Editing a minibinder against the molybdopterin synthase sulfur carrier subunit

The target is the molybdopterin synthase sulfur carrier subunit from Trebouxiophyceae.

Target sequence: MTTGCVTVLFFARGRELAGVSQIAVKLQDAADTKQLLKYVLSKYPKLSEIVASTVLSLNQEYLDVDKSVPLKDGDEVAVIPPVSGG

Starting binder: PEFLKGASRDERFHFRIFLKLLGKEFPEKVRDEAVQERLFRIFIRYYRAGMMKPMPSEAMLREAIRFLNQ

Predicted starting complex, target first:
Amino acid sequence: MTTGCVTVLFFARGRELAGVSQIAVKLQDAADTKQLLKYVLSKYPKLSEIVASTVLSLNQEYLDVDKSVPLKDGDEVAVIPPVSGG
Amino acid sequence: PEFLKGASRDERFHFRIFLKLLGKEFPEKVRDEAVQERLFRIFIRYYRAGMMKPMPSEAMLREAIRFLNQ
């Protein structure tokens, strides 16, 4: 049985659509980055508005498109949509 | 660092990833605070111009790498 949690960080439009700046997700609910994205989209369905333009990072490194990476306790995944100009 | 005062949460996070990305090729140089400040000035100009979509633009990376190769 997988134990532990990952932290999911929300930025820009993702923070607005989720309504929070971060959450904790149990590894039993998402064991890799693909499952984590599915979990996050199910919990915050409004994020589907930006998913196609969003990149994830794992521990401050951008994730390659379509790659799934196993998660471990203490991992940090950021949901990074495009940044509007200032 | 002094040069980060006034940067938003989002700006600081994106810069941190930018530094880590550049650190893969320039691991010693990106540790130097003077180098970080110059990289931040490059980064923030592109960031505030809306050129993070969401990853660093080719122009931003090219300018930063040109500086780091000096």

Nothing here is measured: every structure and outcome is a computed prediction.

1. Does F13Y strengthen the binder's hold on the target? Yes, predicted binding is stronger, and this mutant becomes the incumbent, the design that further edits build on. In the binder's first helix, Phe13 lies against the target's Phe11, Ala78 and Ile80. Tyrosine trades Ile80 for Leu9 and Gln60 and hydrogen bonds to target Ser57 and Glu76. Its hydroxyl probably suits the polar edge of this greasy patch.

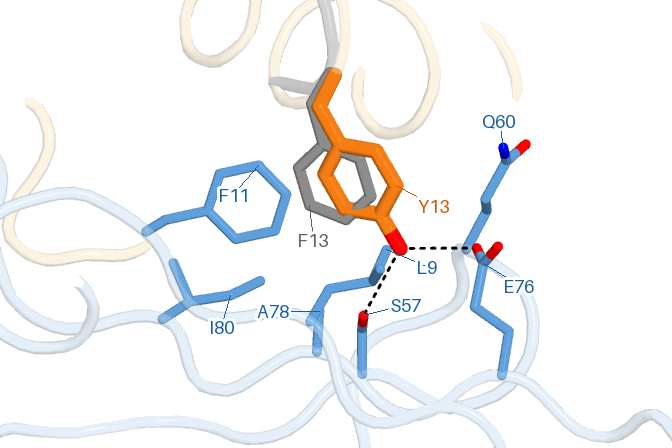
F13Y, with the old side chain gray, the new one orange and target residues blue, including Phe11, Ser57 and Glu76. The close-ups each come from a single predicted structure, whose polar contacts are dashed; the text counts only contacts that most of the models share.

2. What do I17V and M55K together do to binding? They improve it in the prediction, and both carry forward. Binder residue 17 still touches target Gln60 and Tyr62, and binder loop residue 55 still meets target Val55 and Tyr62. The binder's Tyr13 loses its hydrogen bond to Glu76. These contacts neither explain the gain nor show which edit supplies it.

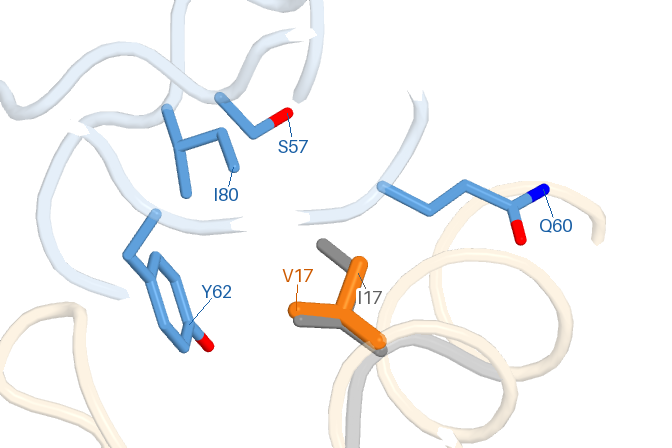
I17V beside target Ser57, Gln60, Tyr62 and Ile80.

3. Suppose R9N enters the binder: what happens? Binding is expected to weaken, so Arg9 stays. This first-helix arginine rests against target Phe11 and hydrogen bonds to the backbone of Phe10 and Ser21. Asparagine makes no lasting contact, and binder Asp10 and His14 lose their links to target Ala12 and Ile80, respectively. Arginine's reach apparently outweighs the cost of sitting near the target's positive Arg15.

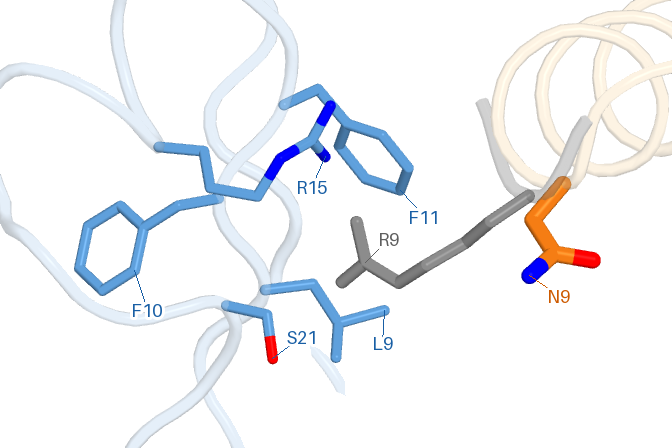
R9N with target Phe10, Phe11, Arg15 and Ser21.

4. Is the mutant with H14L and K55P predicted to improve on the incumbent? No, it is a step backward, and neither edit is kept. In the first helix, Leu14 retains histidine's contact with target Ile80 but loses Val83. In the loop, Pro55 retains target Tyr62 but loses Val55. Binder Arg9 also lets go of target Ser21. This pair alone cannot show which edit does the harm.

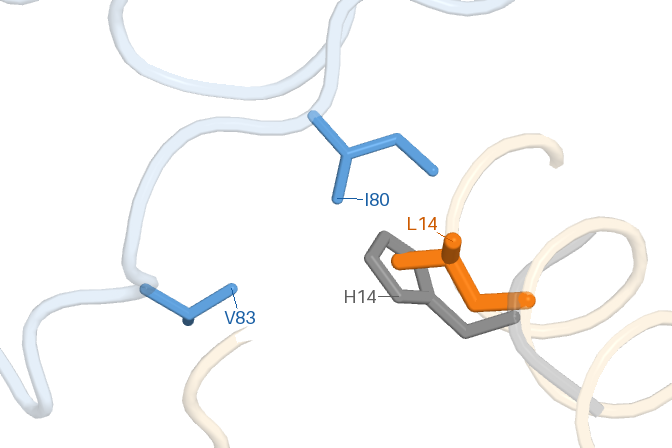
H14L next to target Ile80 and Val83.

5. Does S57P tighten the binder's grip? Yes, modelled binding strengthens greatly, and the edit joins the incumbent. Neither serine nor proline at this binder loop position stays in touch with the target, and binder His14 loses its contact with target Ile80, so the contacts do not explain the gain. Proline restricts the backbone and may steady the loop leading into the third helix.

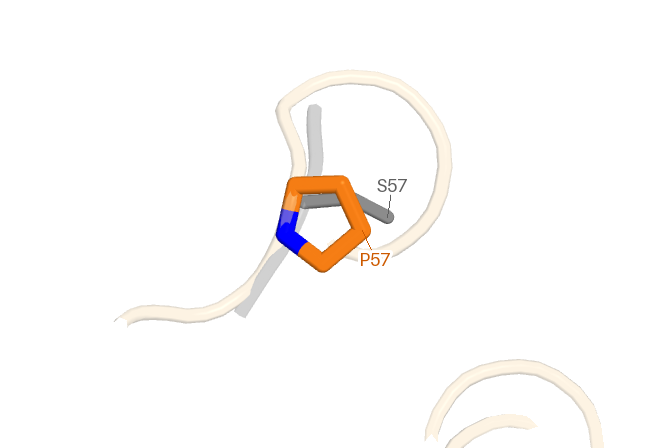
S57P in the binder, with no target residue near enough to draw.

6. How does Y13L affect binding? It severely impairs predicted binding, and tyrosine stays. Leucine reaches only target Phe11, giving up Leu9, Gln60, Ala78 and the hydrogen bond to Ser57. A backbone hydrogen bond between binder Arg48 and target Gly86 also disappears. Being hydrophobic seems insufficient here without the ring's reach and polar tip.

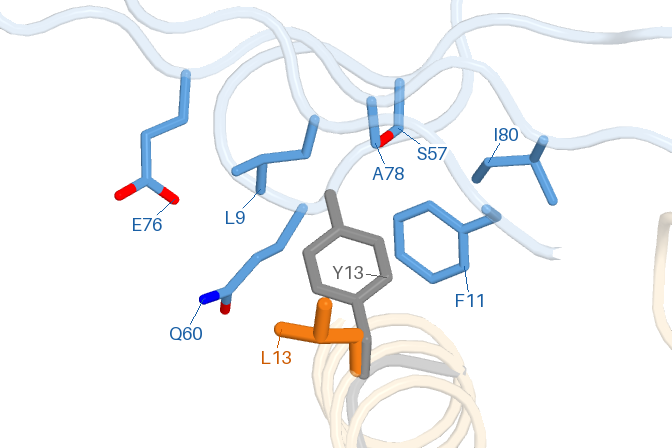
Y13L among target residues including Leu9, Phe11, Ser57, Gln60 and Ala78.

7. If R48M and M52Q are introduced together, what follows? Binding is expected to weaken sharply, and both are dropped. Residue 48, in the binder's second helix, keeps its backbone bond to target Gly86. In the loop, Met52 nestles against target Val83 and bonds to its backbone, whereas Gln52 only grazes Pro82. Binder Met51 takes over the Val83 contacts, and His14 regains target Ile80. The loop may be rearranging at a cost, though the two edits cannot be separated.

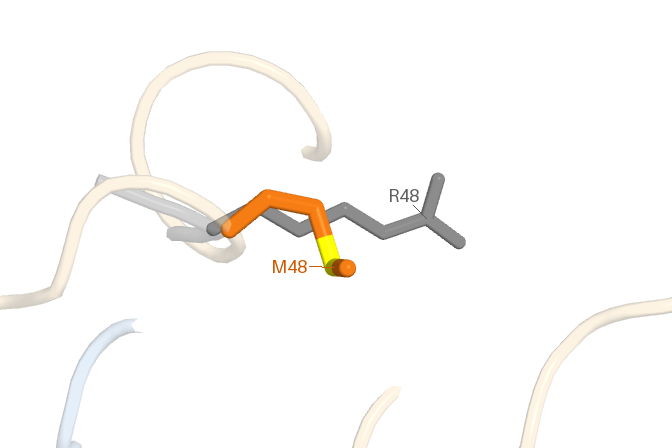
R48M, with no target residue close enough to appear.

8. Is D10A predicted to beat the incumbent? No, it falls behind and is set aside. Asp10, in the binder's first helix, touches target Phe11, hydrogen bonds to the backbone of Ala12 and forms a salt bridge with Arg15. Alanine keeps only the Phe11 contact, which suggests that the carboxylate's polar interactions matter.

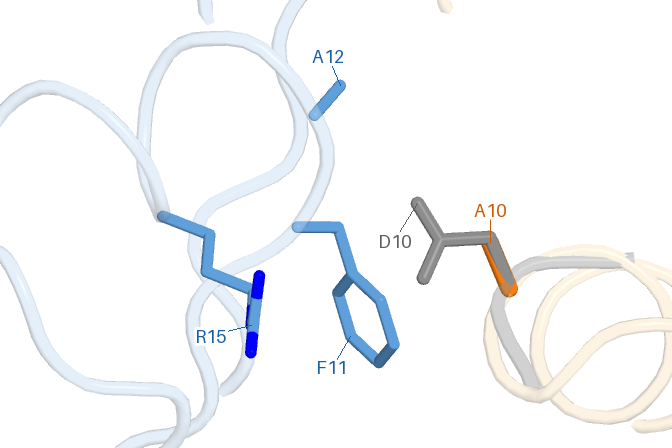
D10A facing target Phe11, Ala12 and Arg15.

9. Do Y13L and V17S together strengthen the hold? No, computed binding gets much weaker, and the incumbent stands. Leu13 again meets only target Phe11. Ser17 keeps valine's neighbors and adds a hydrogen bond to the backbone of target Gln60. Binder His14 replaces Arg9 against Phe11, and the salt bridge from binder Lys24 to target Glu61 breaks. Y13L is very damaging alone, and the serine evidently does not rescue it.

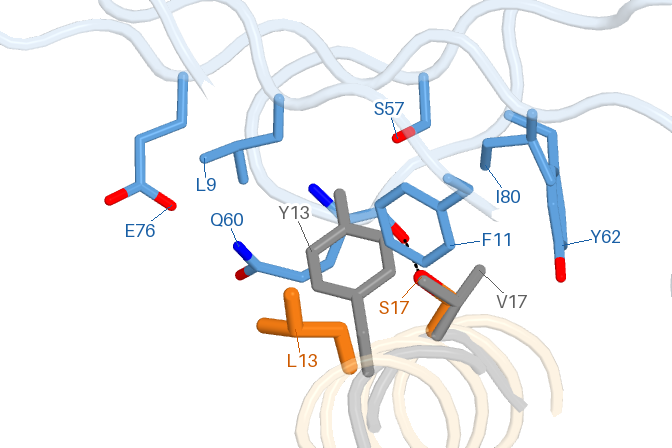
Y13L and V17S with target residues including Phe11, Ser57, Gln60 and Tyr62.

10. What does H14L alone do to binding? It has essentially no predicted effect, so His14 remains. Leucine exchanges histidine's contact with target Val83 for one with Ile80, while binder Pro54 picks up target Pro82. The even trade hints that K55P is the costly edit in mutant 4, although the incumbent has since changed.

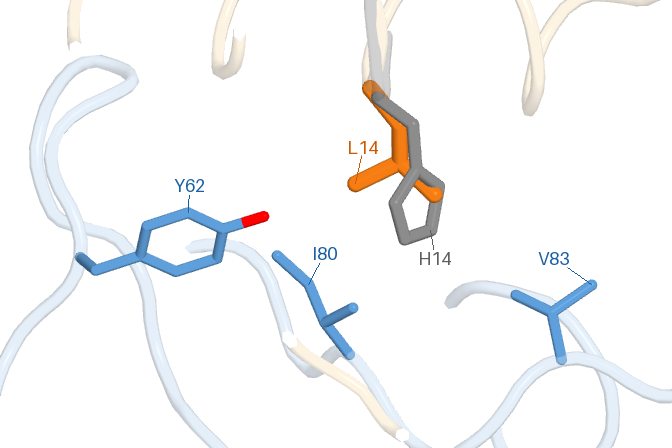
H14L near target Tyr62, Ile80 and Val83.

11. Suppose the binder carries D10L: how does it fare? Binding is predicted to weaken, and the edit is discarded. Like alanine, leucine touches target Phe11 but cannot bond to Ala12 or pair with Arg15. Binder Tyr13 gains target Ile80 and His14 gains Tyr62, while binder Arg48 and Met52 release Gly86 and Val83. Greasy bulk seems a poor substitute for aspartate's polar bonds.

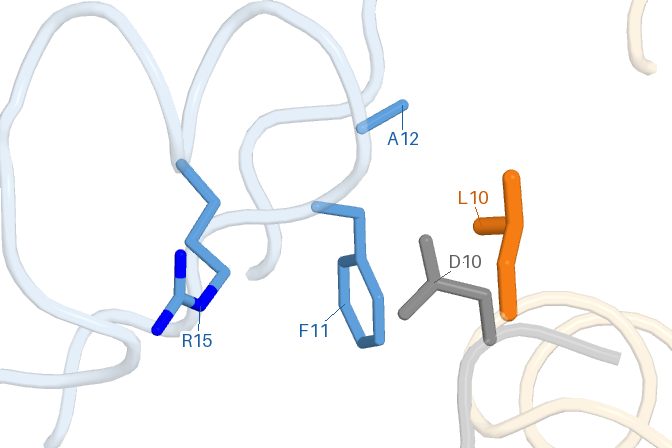
D10L alongside target Phe11, Ala12 and Arg15.

12. Is the combination of Y13E and V17Y a predicted improvement? No, it is a large step backward, and neither edit survives. The binder shifts on the target. Tyr17 leaves valine's partners, Gln60 and Tyr62, for target Phe11, Ser57, Ala78 and Ile80, roughly Tyr13's former site. Glu13 instead bonds to target Ala12 and Arg15. Binder His14 and Lys20 gain contacts, but Arg9 loses its hold on target Phe10, Phe11 and Ser21. Refilling the tyrosine site from another helical turn apparently fails to compensate.

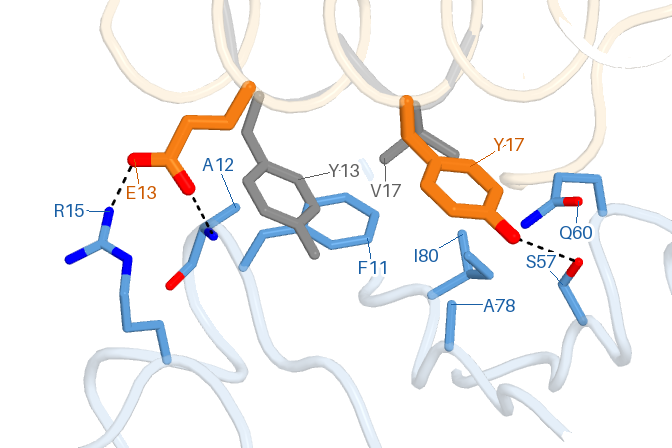
Y13E and V17Y, with the old binder laid onto the new pose, near target Phe11, Arg15, Ser57 and Ala78.

13. Do K24E and K53R make the binder hold on more firmly? No, modelled binding gets weaker, and both lysines stay. In the first helix, Glu24 loses lysine's salt bridge to target Glu61. Binder loop residue 53 merely brushes target Pro82 either way. Repulsion between the two glutamates is a plausible cause, but a contribution from K53R cannot be excluded.

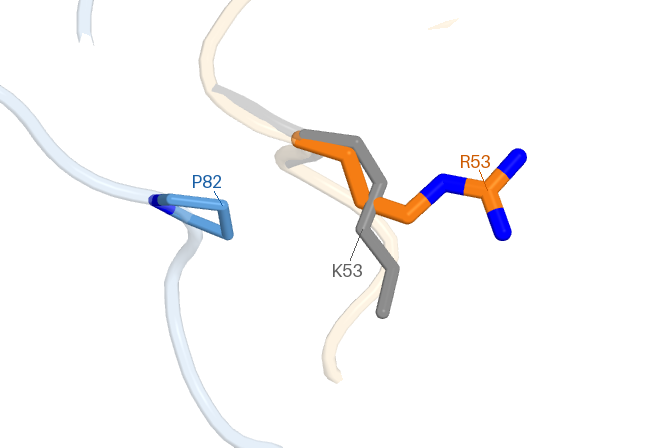
K53R beside target Pro82.

14. What is the effect of P56F on binding? It impairs it badly in the prediction, so Pro56 is retained. Both side chains lean on target Tyr62, and the backbone of binder Pro54 gains a hydrogen bond to that residue. However, binder Met52 and Arg48 detach from target Val83 and Gly86. Proline may maintain a loop shape that supports those contacts.

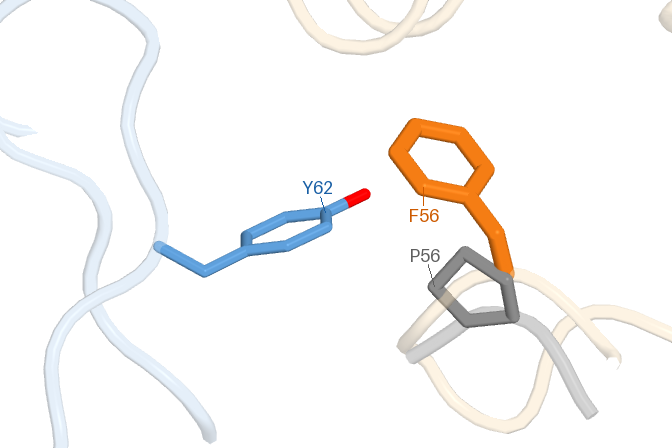
P56F against target Tyr62.

15. If D10E is introduced, what happens to binding? It is expected to weaken greatly, and Asp10 stays. Glutamate preserves the charge and the contact with target Phe11, yet loses both the Ala12 hydrogen bond and the Arg15 salt bridge. Together with the alanine and leucine mutants, this suggests that the site needs aspartate's exact geometry. The contacts do not explain why glutamate costs more than those two.

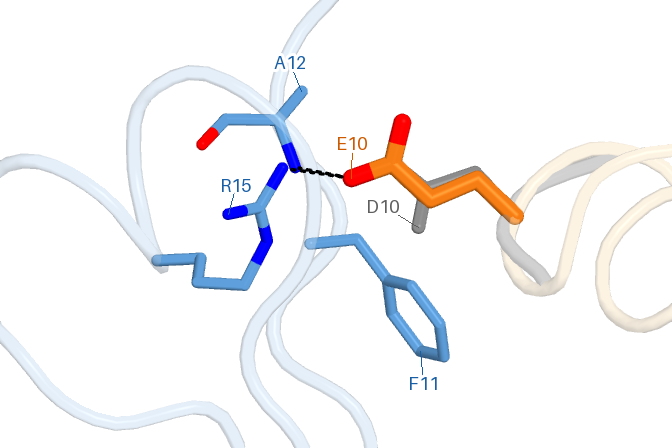
D10E with target Phe11, Ala12 and Arg15.

16. Is K55L predicted to outdo the incumbent? No, the two are roughly equal, and lysine is kept. Leucine lies against the same target residues, Val55 and Tyr62. Lysine probably contributes through its hydrocarbon stem, which leucine can mimic, more than through its charge.

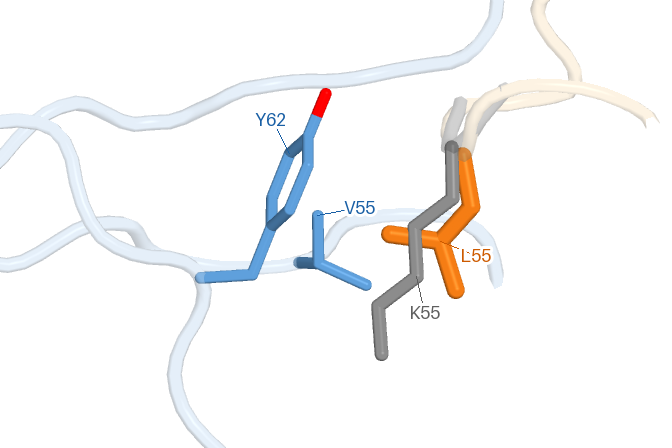
K55L next to target Val55 and Tyr62.

17. Does K24N strengthen the hold on the target? No, predicted binding stays about where it was, and the incumbent is unchanged. Asparagine gives up the salt bridge to target Glu61 and finds no stable partner. That bridge therefore looks dispensable, so the setback in mutant 13 more likely comes from the added negative charge or from K53R.

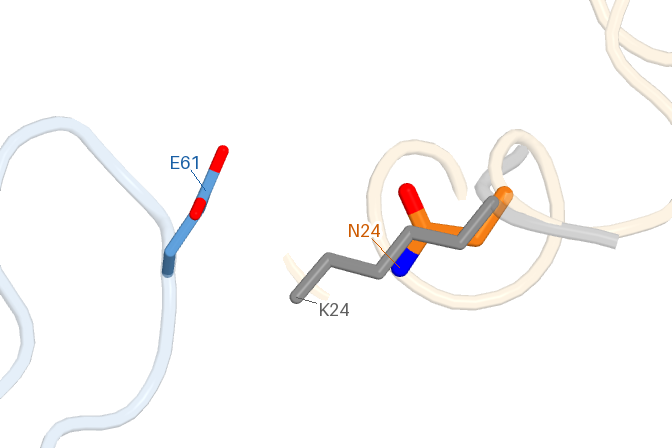
K24N near target Glu61.

18. What do H14L and A59S together mean for binding? They make little computed difference, and neither is adopted. Leu14 again swaps target Val83 for Ile80, and binder Pro54 gains Pro82. Residue 59, in the binder's third helix, has no persistent target contact before or after. Binder Tyr13 switches its hydrogen bond from target Ser57 to Glu76, suggesting that either partner can serve.

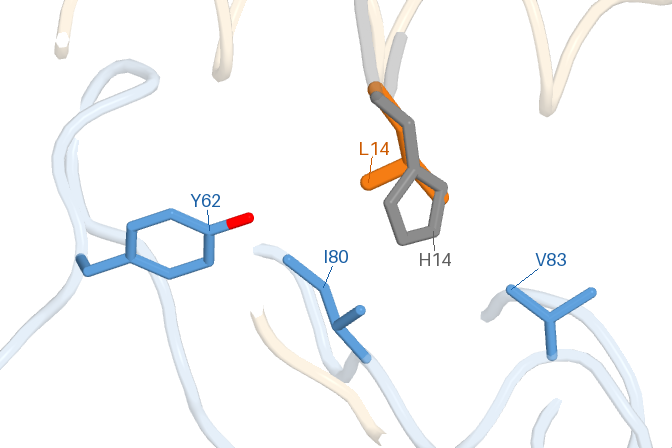
H14L with target Tyr62, Ile80 and Val83.

The best design overall is mutant 5, which carries F13Y, I17V, M55K and S57P. It is predicted to bind far better than the starting binder, and its interface is modelled with confidence.

Final binder: PEFLKGASRDERYHFRVFLKLLGKEFPEKVRDEAVQERLFRIFIRYYRAGMMKPKPPEAMLREAIRFLNQ

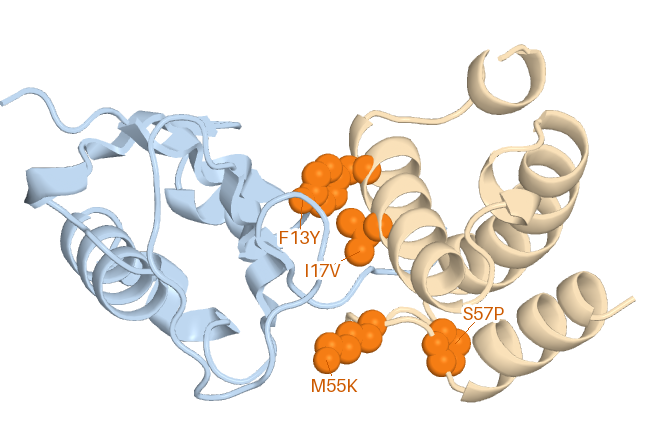
The whole final complex, with the target pale blue, the binder pale orange and side chains that differ from the start as orange spheres.

For this target, the predictions favor a first helix anchored around the target's Phe11. That means a binder arginine at 9 to reach the target backbone, aspartate at 10 to engage target Ala12 and Arg15, and tyrosine at 13 to cover the hydrophobic patch while bonding at its edge. Further along, binder Arg16, Val17 and Lys20 meet the target stretch from Asn59 to Tyr62, though none is tested alone.

They also favor preserving the binder's second helix and loop, where Tyr47, Arg48 and Met52 hold the target's tail and Pro54 through Pro56 cover target Val55 and Tyr62. Proline is preferred at binder positions 56 and 57, probably for loop shape. There is room for histidine or leucine at 14, lysine or asparagine at 24, and lysine or leucine at 55.

The predictions argue against shortening binder Arg9 to asparagine, replacing Asp10 even with glutamate, removing the ring at 13, or putting phenylalanine at 56. Glutamate at 24, glutamine at 52 and proline at 55 also call for caution, though each appears only alongside another edit.